Swaps in a minibinder against an Acidobacteriota ferredoxin domain

Target, a (2Fe-2S) ferredoxin domain-containing protein: MTRPEKLVAHILVCAHKTCLRQGARDVAKELKQCLRENDLKRRVMLTAVDCLDQCGDGPLAVVYPDGVWYGDLEVEDARRIVEEHIIEGRVVRNRVLCMMRKEDVE

Starting binder, 78 residues: SRAERIRKMLLKNFMKIYKDFREYGFSKKEIREMFLIYLEDFYLALIKMPGFSKKEAKKIIDKIEEELNKKYGGLLNH

Modelled complex:
Amino acid sequence: MTRPEKLVAHILVCAHKTCLRQGARDVAKELKQCLRENDLKRRVMLTAVDCLDQCGDGPLAVVYPDGVWYGDLEVEDARRIVEEHIIEGRVVRNRVLCMMRKEDVE
Amino acid sequence: SRAERIRKMLLKNFMKIYKDFREYGFSKKEIREMFLIYLEDFYLALIKMPGFSKKEAKKIIDKIEEELNKKYGGLLNH
């Protein structure tokens, strides 16, 4: 087994046609670039997924284990997610659609 | 139906995520732990969306769990 380190995060990025028309390809490319630049490719997994039923608010991404759903993403937001959220532990609050917390469960 | 479309789409996403985790070197036990988190998160997302009751959302998630167990040898069994 060649996994070198435990994952610190898993980013799901929507690659559905609607999100792609909203610029999701460029957002995903920037996420990959930023992860590479910060030596995080082995510690952060990025998965392109199909529609998350929120495509009207795209481009979308979700960061786990935190469960923070981001929408209306632009390319510079990808850098903020990596640098602020992943590296520094600060959520990029102006792009949050919702946060899945225990208090929201009924 | 909307519910069937969402179920199929989420299932496809879980299968892709499973593959990624296995290629990354995660065991089935480790994947189970992450999938429990994702399933709860997607349940919460469904009940926050217009048009789904808690009962409908649970039915969708339960069906996804059933299909993942079938495909991956009881992955989510208790």
């Amino acid at each position: 087994m060649t996994r070198p380190e435990k994952l610190v995060a898993h980013i799901l990025v929507c690659a559905h046609k609607t999100c792609l028309r909203q610029g999701a390809r460029d957002v995903a490319k920037e996420l990959k670039q930023c992860l590479r630049e910060n030596d995080l490719k082995r510690r952060v997994m990025l998965t392109a997924v199909d529609c998350l039923d929120q495509c009207g608010d795209g481009p979308l991404a979700v960061v786990y284990p935190d469960g923070v759903w981001y929408g209306d993403l632009e390319v510079e937001d990808a850098r903020r997610i990596v640098e602020e959220h992943i590296i520094e532990g600060r959520v990029v609050r102006n792009r949050v659609l919702c946060m899945m917390r225990k208090e929201d469960v009924e | 139906s909307r519910a069937e479309r969402i179920r199929k789409m989420l299932l496809k996403n879980f299968m892709k995520i499973y593959k990624d985790f296995r290629e990354y070197g995660f065991s089935k036990k480790e994947i189970r732990e992450m999938f429990l988190i994702y399933l709860e998160d997607f349940y919460l997302a469904l009940i926050k969306m217009p048009g789904f009751s808690k009962k409908e959302a649970k039915k969708i998630i339960d069906k996804i769990e059933e299909e993942l167990n079938k495909k991956y040898g009881g992955l989510l069994n208790h």

The binder lays two helices across the target's strands, around H10, M45, T47, Y64, W69 and M100, and reaches the target loop from D50 to Q54. Structures and binding effects here may be plausible, but all are computed rather than measured. Each mutant is made from, and compared with, the best design so far, called the working design.

1. Swapping N to F at position 13 and L to A at position 44 is predicted to be damaging. In the working design, binder N13 hydrogen-bonds to the backbone of target D50, and binder L44 rests against target M100. Phenylalanine cannot make that bond and alanine has less reach. Either could matter, but the mutant cannot be placed reliably on the target.

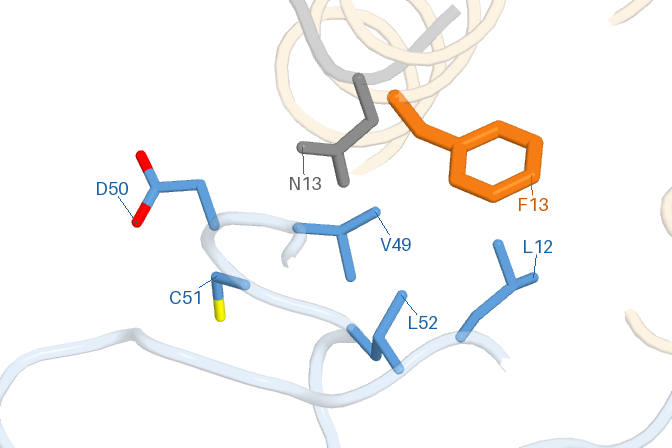
N to F at position 13 near target V49, D50 and C51, with the old side chain gray, the new one orange and target residues blue. Here and below, any dashes link polar atoms that lie close in one sampled model; a bond that most other predictions lack is treated as absent in the text.

2. With G to V at position 25 and D to I at position 41, the predicted effect is negative. Binder D41 hydrogen-bonds to target Y64 and W69, which isoleucine cannot do. Binder G25 only grazes target R3, though valine could strain its loop. The modelled pose is uncertain, and the two swaps cannot be separated.

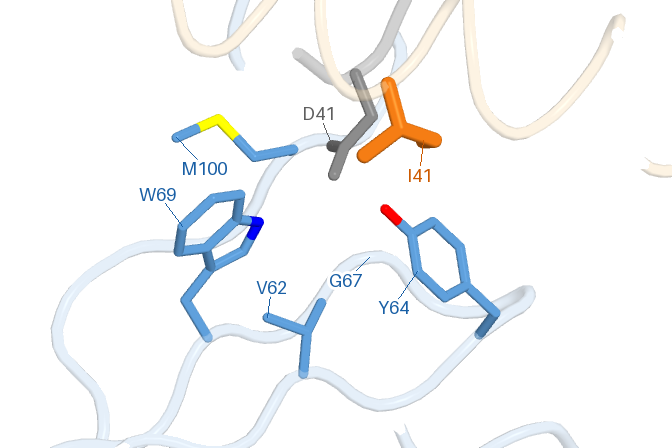
D to I at position 41, with target Y64, W69 and M100.

3. The mutant with R to K at position 5 and N to Q at position 13 is inferior by the score. Binder R5 hardly reaches target D53, whereas N13 bonds to the target backbone. Glutamine keeps the amide but adds a carbon, perhaps overshooting its partner. With no dependable pose, this remains a guess.

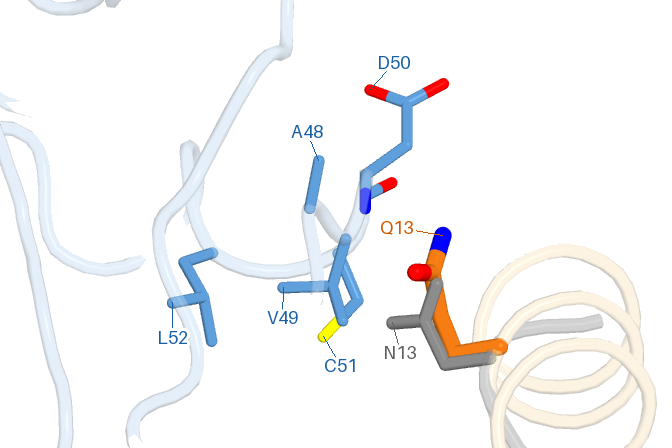
N to Q at position 13, with target V49, D50 and C51.

4. Combining R to K at position 5 with M to I at position 9 is predicted to be tolerated. Binder K5 finds no lasting partner, and position 9 shifts from target C51 to D50. The working design stays unchanged. Since lysine passes here, suspicion for mutant 3 falls on its glutamine.

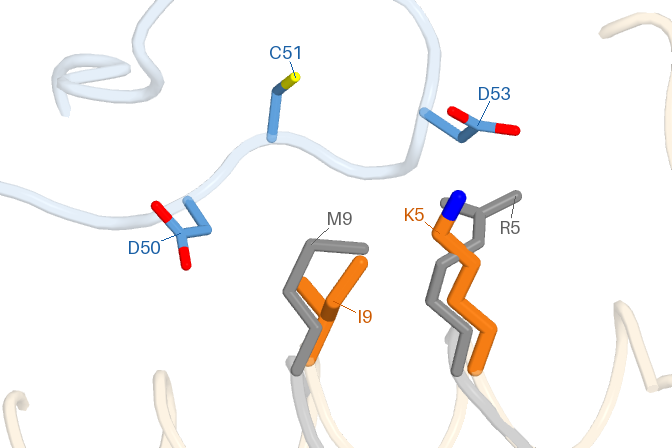
M to I at position 9 and R to K at position 5, with target D50, C51 and D53.

5. With M to Y at position 34 and P to K at position 50, the binder is predicted to bind much more tightly. Neither old residue holds a steady target contact. Binder Y34 now lies against target L7 and hydrogen-bonds to its backbone, while binder K50 makes a salt bridge and a backbone hydrogen bond with target D53. Binder R2 and I6 let go of D53 as M9 reaches it. New anchors at both ends of the site plausibly explain the gain, though neither swap is isolated. Both enter the working design.

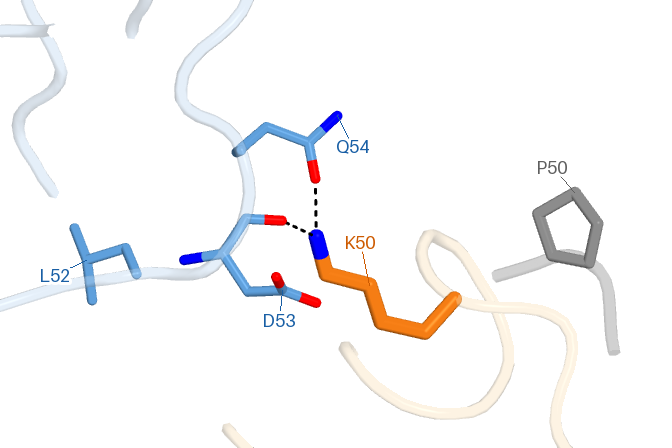
P to K at position 50 near target L52, D53 and Q54, with the old binder laid onto the new pose.

6. Swapping Y to R at position 24 is predicted to be advantageous. Binder Y24 touches target M45 and hydrogen-bonds to the backbone of target K41. Arginine keeps both contacts and adds a bond to the backbone of target V44. Its several hydrogen-bond donors seem to suit these backbone carbonyls, outweighing the lost salt bridge between binder K16 and target D50. R24 is carried forward.

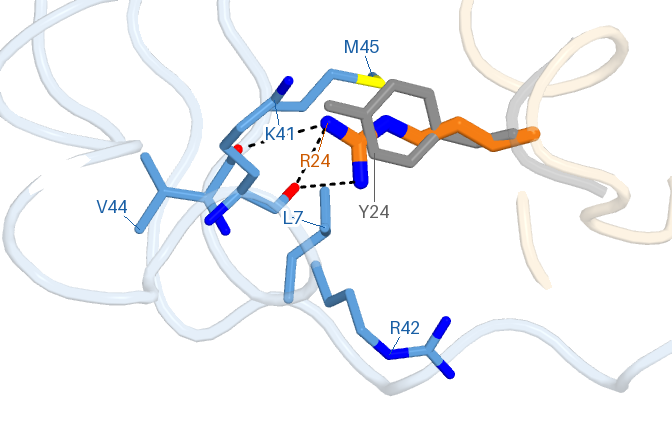
Y to R at position 24, with target K41, V44 and M45.

7. Together, Y to L at position 38 and L to F at position 44 are predicted to be very harmful. Binder L38 still meets target Y64 but loses the tyrosine's hydrogen bond and packing with target H10. Binder F44 only brushes target M100. Binder Y34 takes up H10, yet R24 loses both backbone bonds, suggesting that the disturbance spreads across the interface.

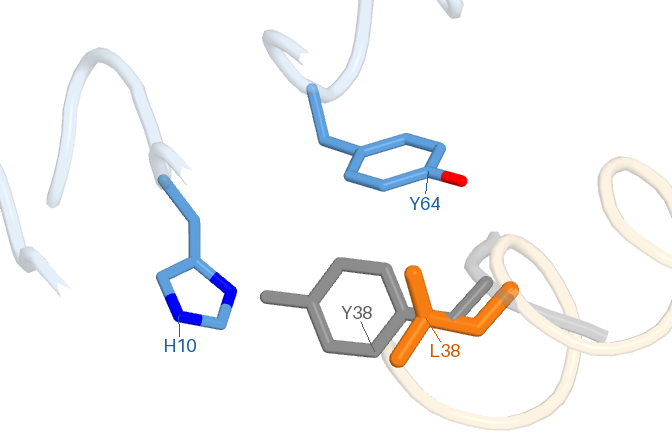
Y to L at position 38, with target H10 and Y64.

8. Changing E to T at position 40 is predicted to be harmless. Binder E40 only skims target K102, and threonine has no regular contact. These opposite charges apparently contribute little, and the working design keeps E40.

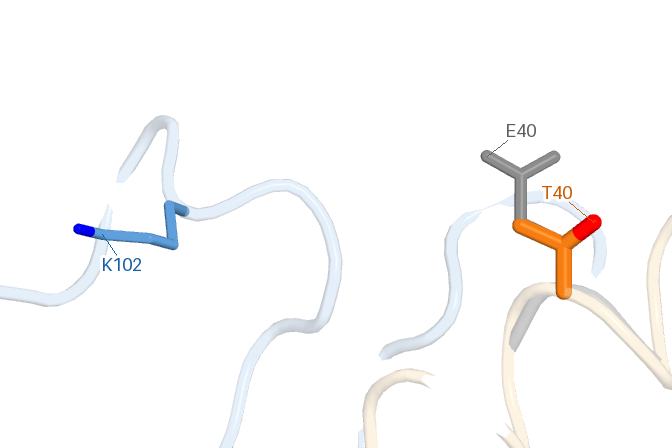
E to T at position 40, with target K102.

9. For L to Y at position 44 with K to L at position 48, the predicted effect is neutral. Binder L48 gives up the lysine's salt bridge with target D104 and hydrogen bond to the backbone of target M99. Both new side chains reach target V105, so added nonpolar contact may offset the lost polar bonds. Neither swap is kept.

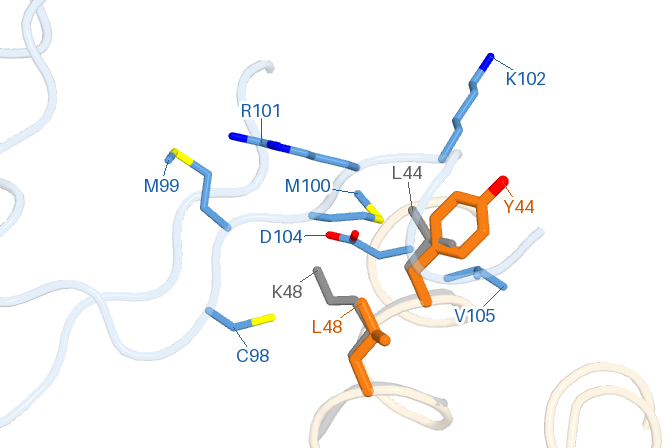
K to L at position 48 and L to Y at position 44, with target M99, M100, D104 and V105.

10. The mutant with I to P at position 37 and I to L at position 47 is far inferior by the score. Binder position 37 loses its contact with target P65, while position 47 has no steady partner in either form. Proline lacks the backbone NH that a helix needs and may distort the second helix. Consistent with that, binder Y34 and Y38 lose their hydrogen bonds to target L7 and H10, although the proline is not tested alone.

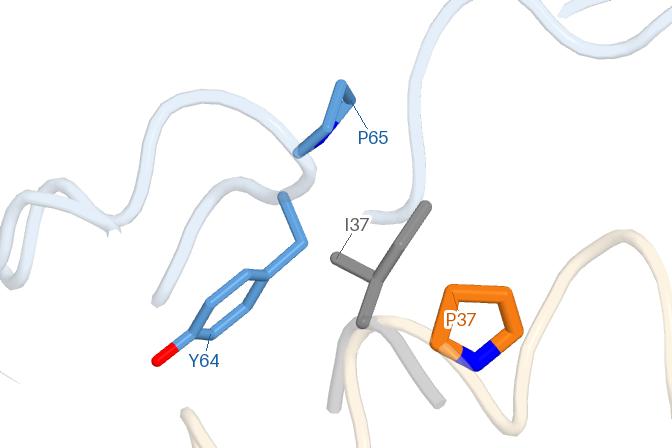
I to P at position 37, with target Y64 and P65.

11. Swapping K to Q at position 50 is predicted to be tolerated. In the working design, binder K50 hydrogen-bonds to target Q54 and the backbones of target L52 and D53. Glutamine keeps only the L52 bond, while the backbone of binder M49 picks up Q54. A positive charge therefore seems dispensable here, though K50 stays.

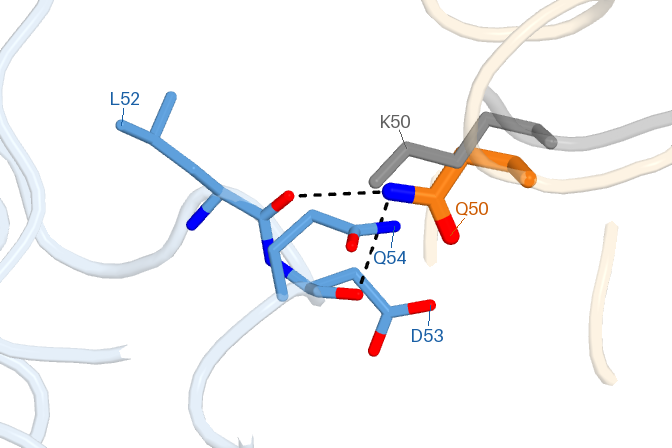
K to Q at position 50, with target L52, D53 and Q54.

12. With I to Y at position 17, the binder is predicted to bind more weakly. Tyrosine retains the isoleucine's contacts with target H10 and L12 and adds T47 and V49. The longer contact list does not explain the decline. Possibly the ring crowds this patch or buries its hydroxyl without a partner.

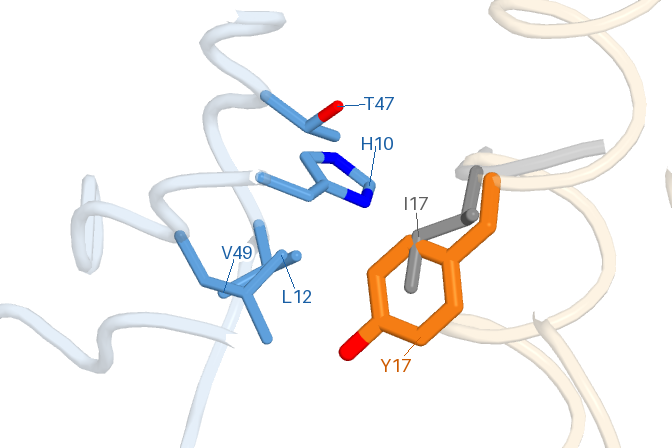
I to Y at position 17, with target H10, L12, T47 and V49.

13. Changing M to Y at position 49 is predicted to be damaging. Binder M49 nestles among target Q54, W69, L97, C98 and M100. Tyrosine gains a hydrogen bond to the L97 backbone but no longer lies against W69 or L97. A flexible chain probably fills this hollow better than a rigid ring.

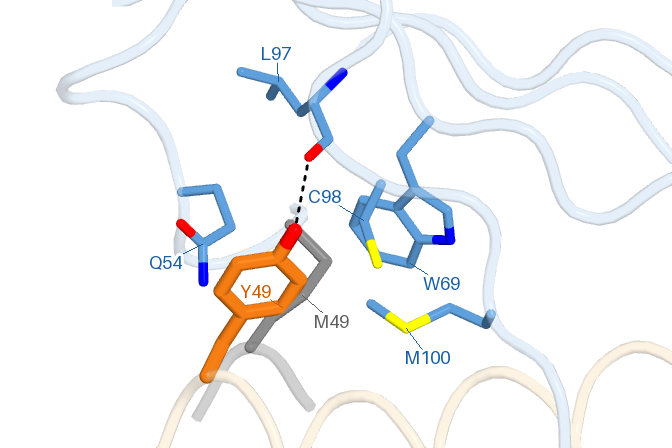
M to Y at position 49, with target Q54, W69, L97, C98 and M100.

14. For F to R at position 26, the predicted effect is negative. Binder F26 covers target P4 and L7, whereas arginine keeps L7, leaves P4 and hydrogen-bonds to the backbone of target E5. Binder E30 also loses its salt bridge with target R3, and binder R24 its bond to target V44. The nonpolar ring appears to seat this end better.

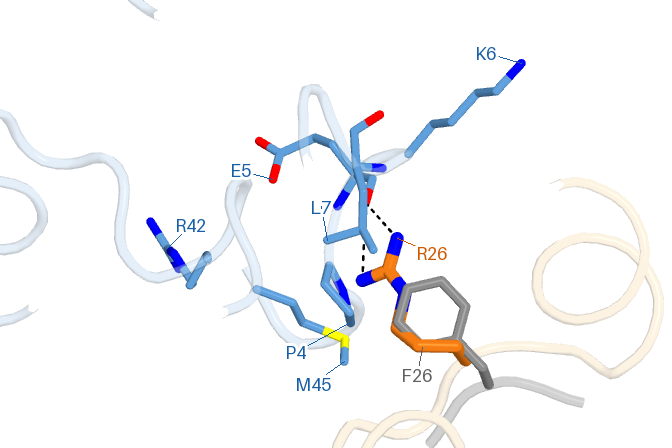
F to R at position 26, with target P4, E5 and L7.

15. Swapping F to I at position 42 is predicted to be harmless. Binder F42 touches target L52 and W69, while isoleucine makes only a glancing contact with target Y64. The contacts do not explain why this loss costs so little. The working design retains F42.

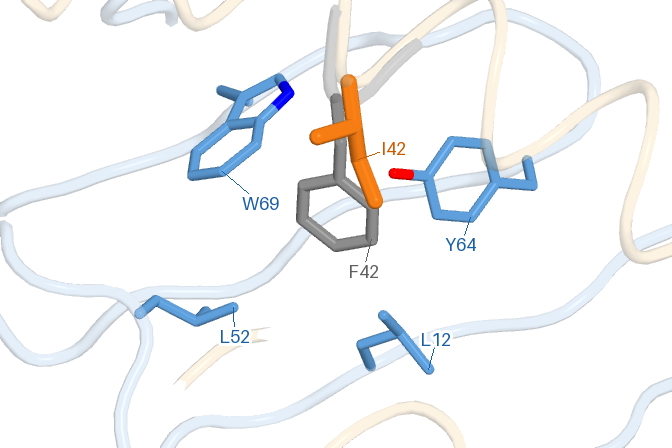
F to I at position 42, with target L52, Y64 and W69.

16. The mutant with L to Y at position 44 and L to A at position 46 is about level by the score. Binder Y44 meets target M100 as leucine does, although binder D41 and A45 lose touch with it. Position 46 has no lasting target contact before or after. Neither swap is adopted. Tyrosine's second neutral showing at position 44 hints that losing Y38, more than adding a ring at 44, hurts mutant 7.

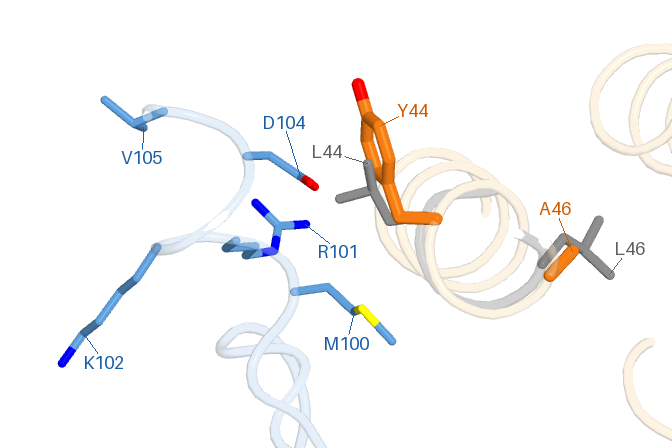
L to Y at position 44 and L to A at position 46, with target M100, K102 and V105.

The best design overall is mutant 6, carrying Y to R at position 24, M to Y at position 34 and P to K at position 50. It has a confidently modelled interface and is far superior to the start by the score.

Final binder: SRAERIRKMLLKNFMKIYKDFRERGFSKKEIREYFLIYLEDFYLALIKMKGFSKKEAKKIIDKIEEELNKKYGGLLNH

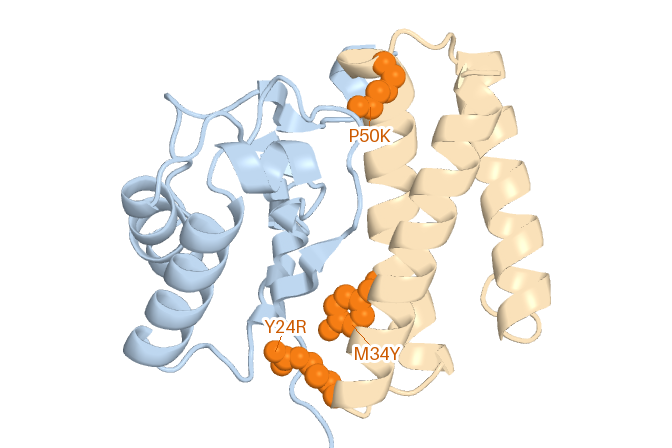
The final complex, with the target pale blue, the binder pale orange and side chains that differ from the start as orange spheres.

Against this target, the predictions favor side chains that hydrogen-bond to exposed backbone around the rim of the site: binder R24 to target K41 and V44, Y34 to target L7, and a long polar residue, lysine or glutamine, at position 50 to the loop around target L52. They also favor keeping binder N13 beside the loop at target D50 and C51, Y38 on target H10, and D41 on target Y64 and W69, although that evidence comes from paired swaps.

The nonpolar contacts appear to depend on shape, with binder I17 on target H10 and L12, F26 on target P4 and L7, and flexible M49 beside target W69. Binder positions 5, 9, 40, 42, 44, 46 and 48 each accept at least one substitution. The predictions argue against tyrosine at 17 or 49, arginine at 26 and probably proline at 37, even where a swap brings new contacts.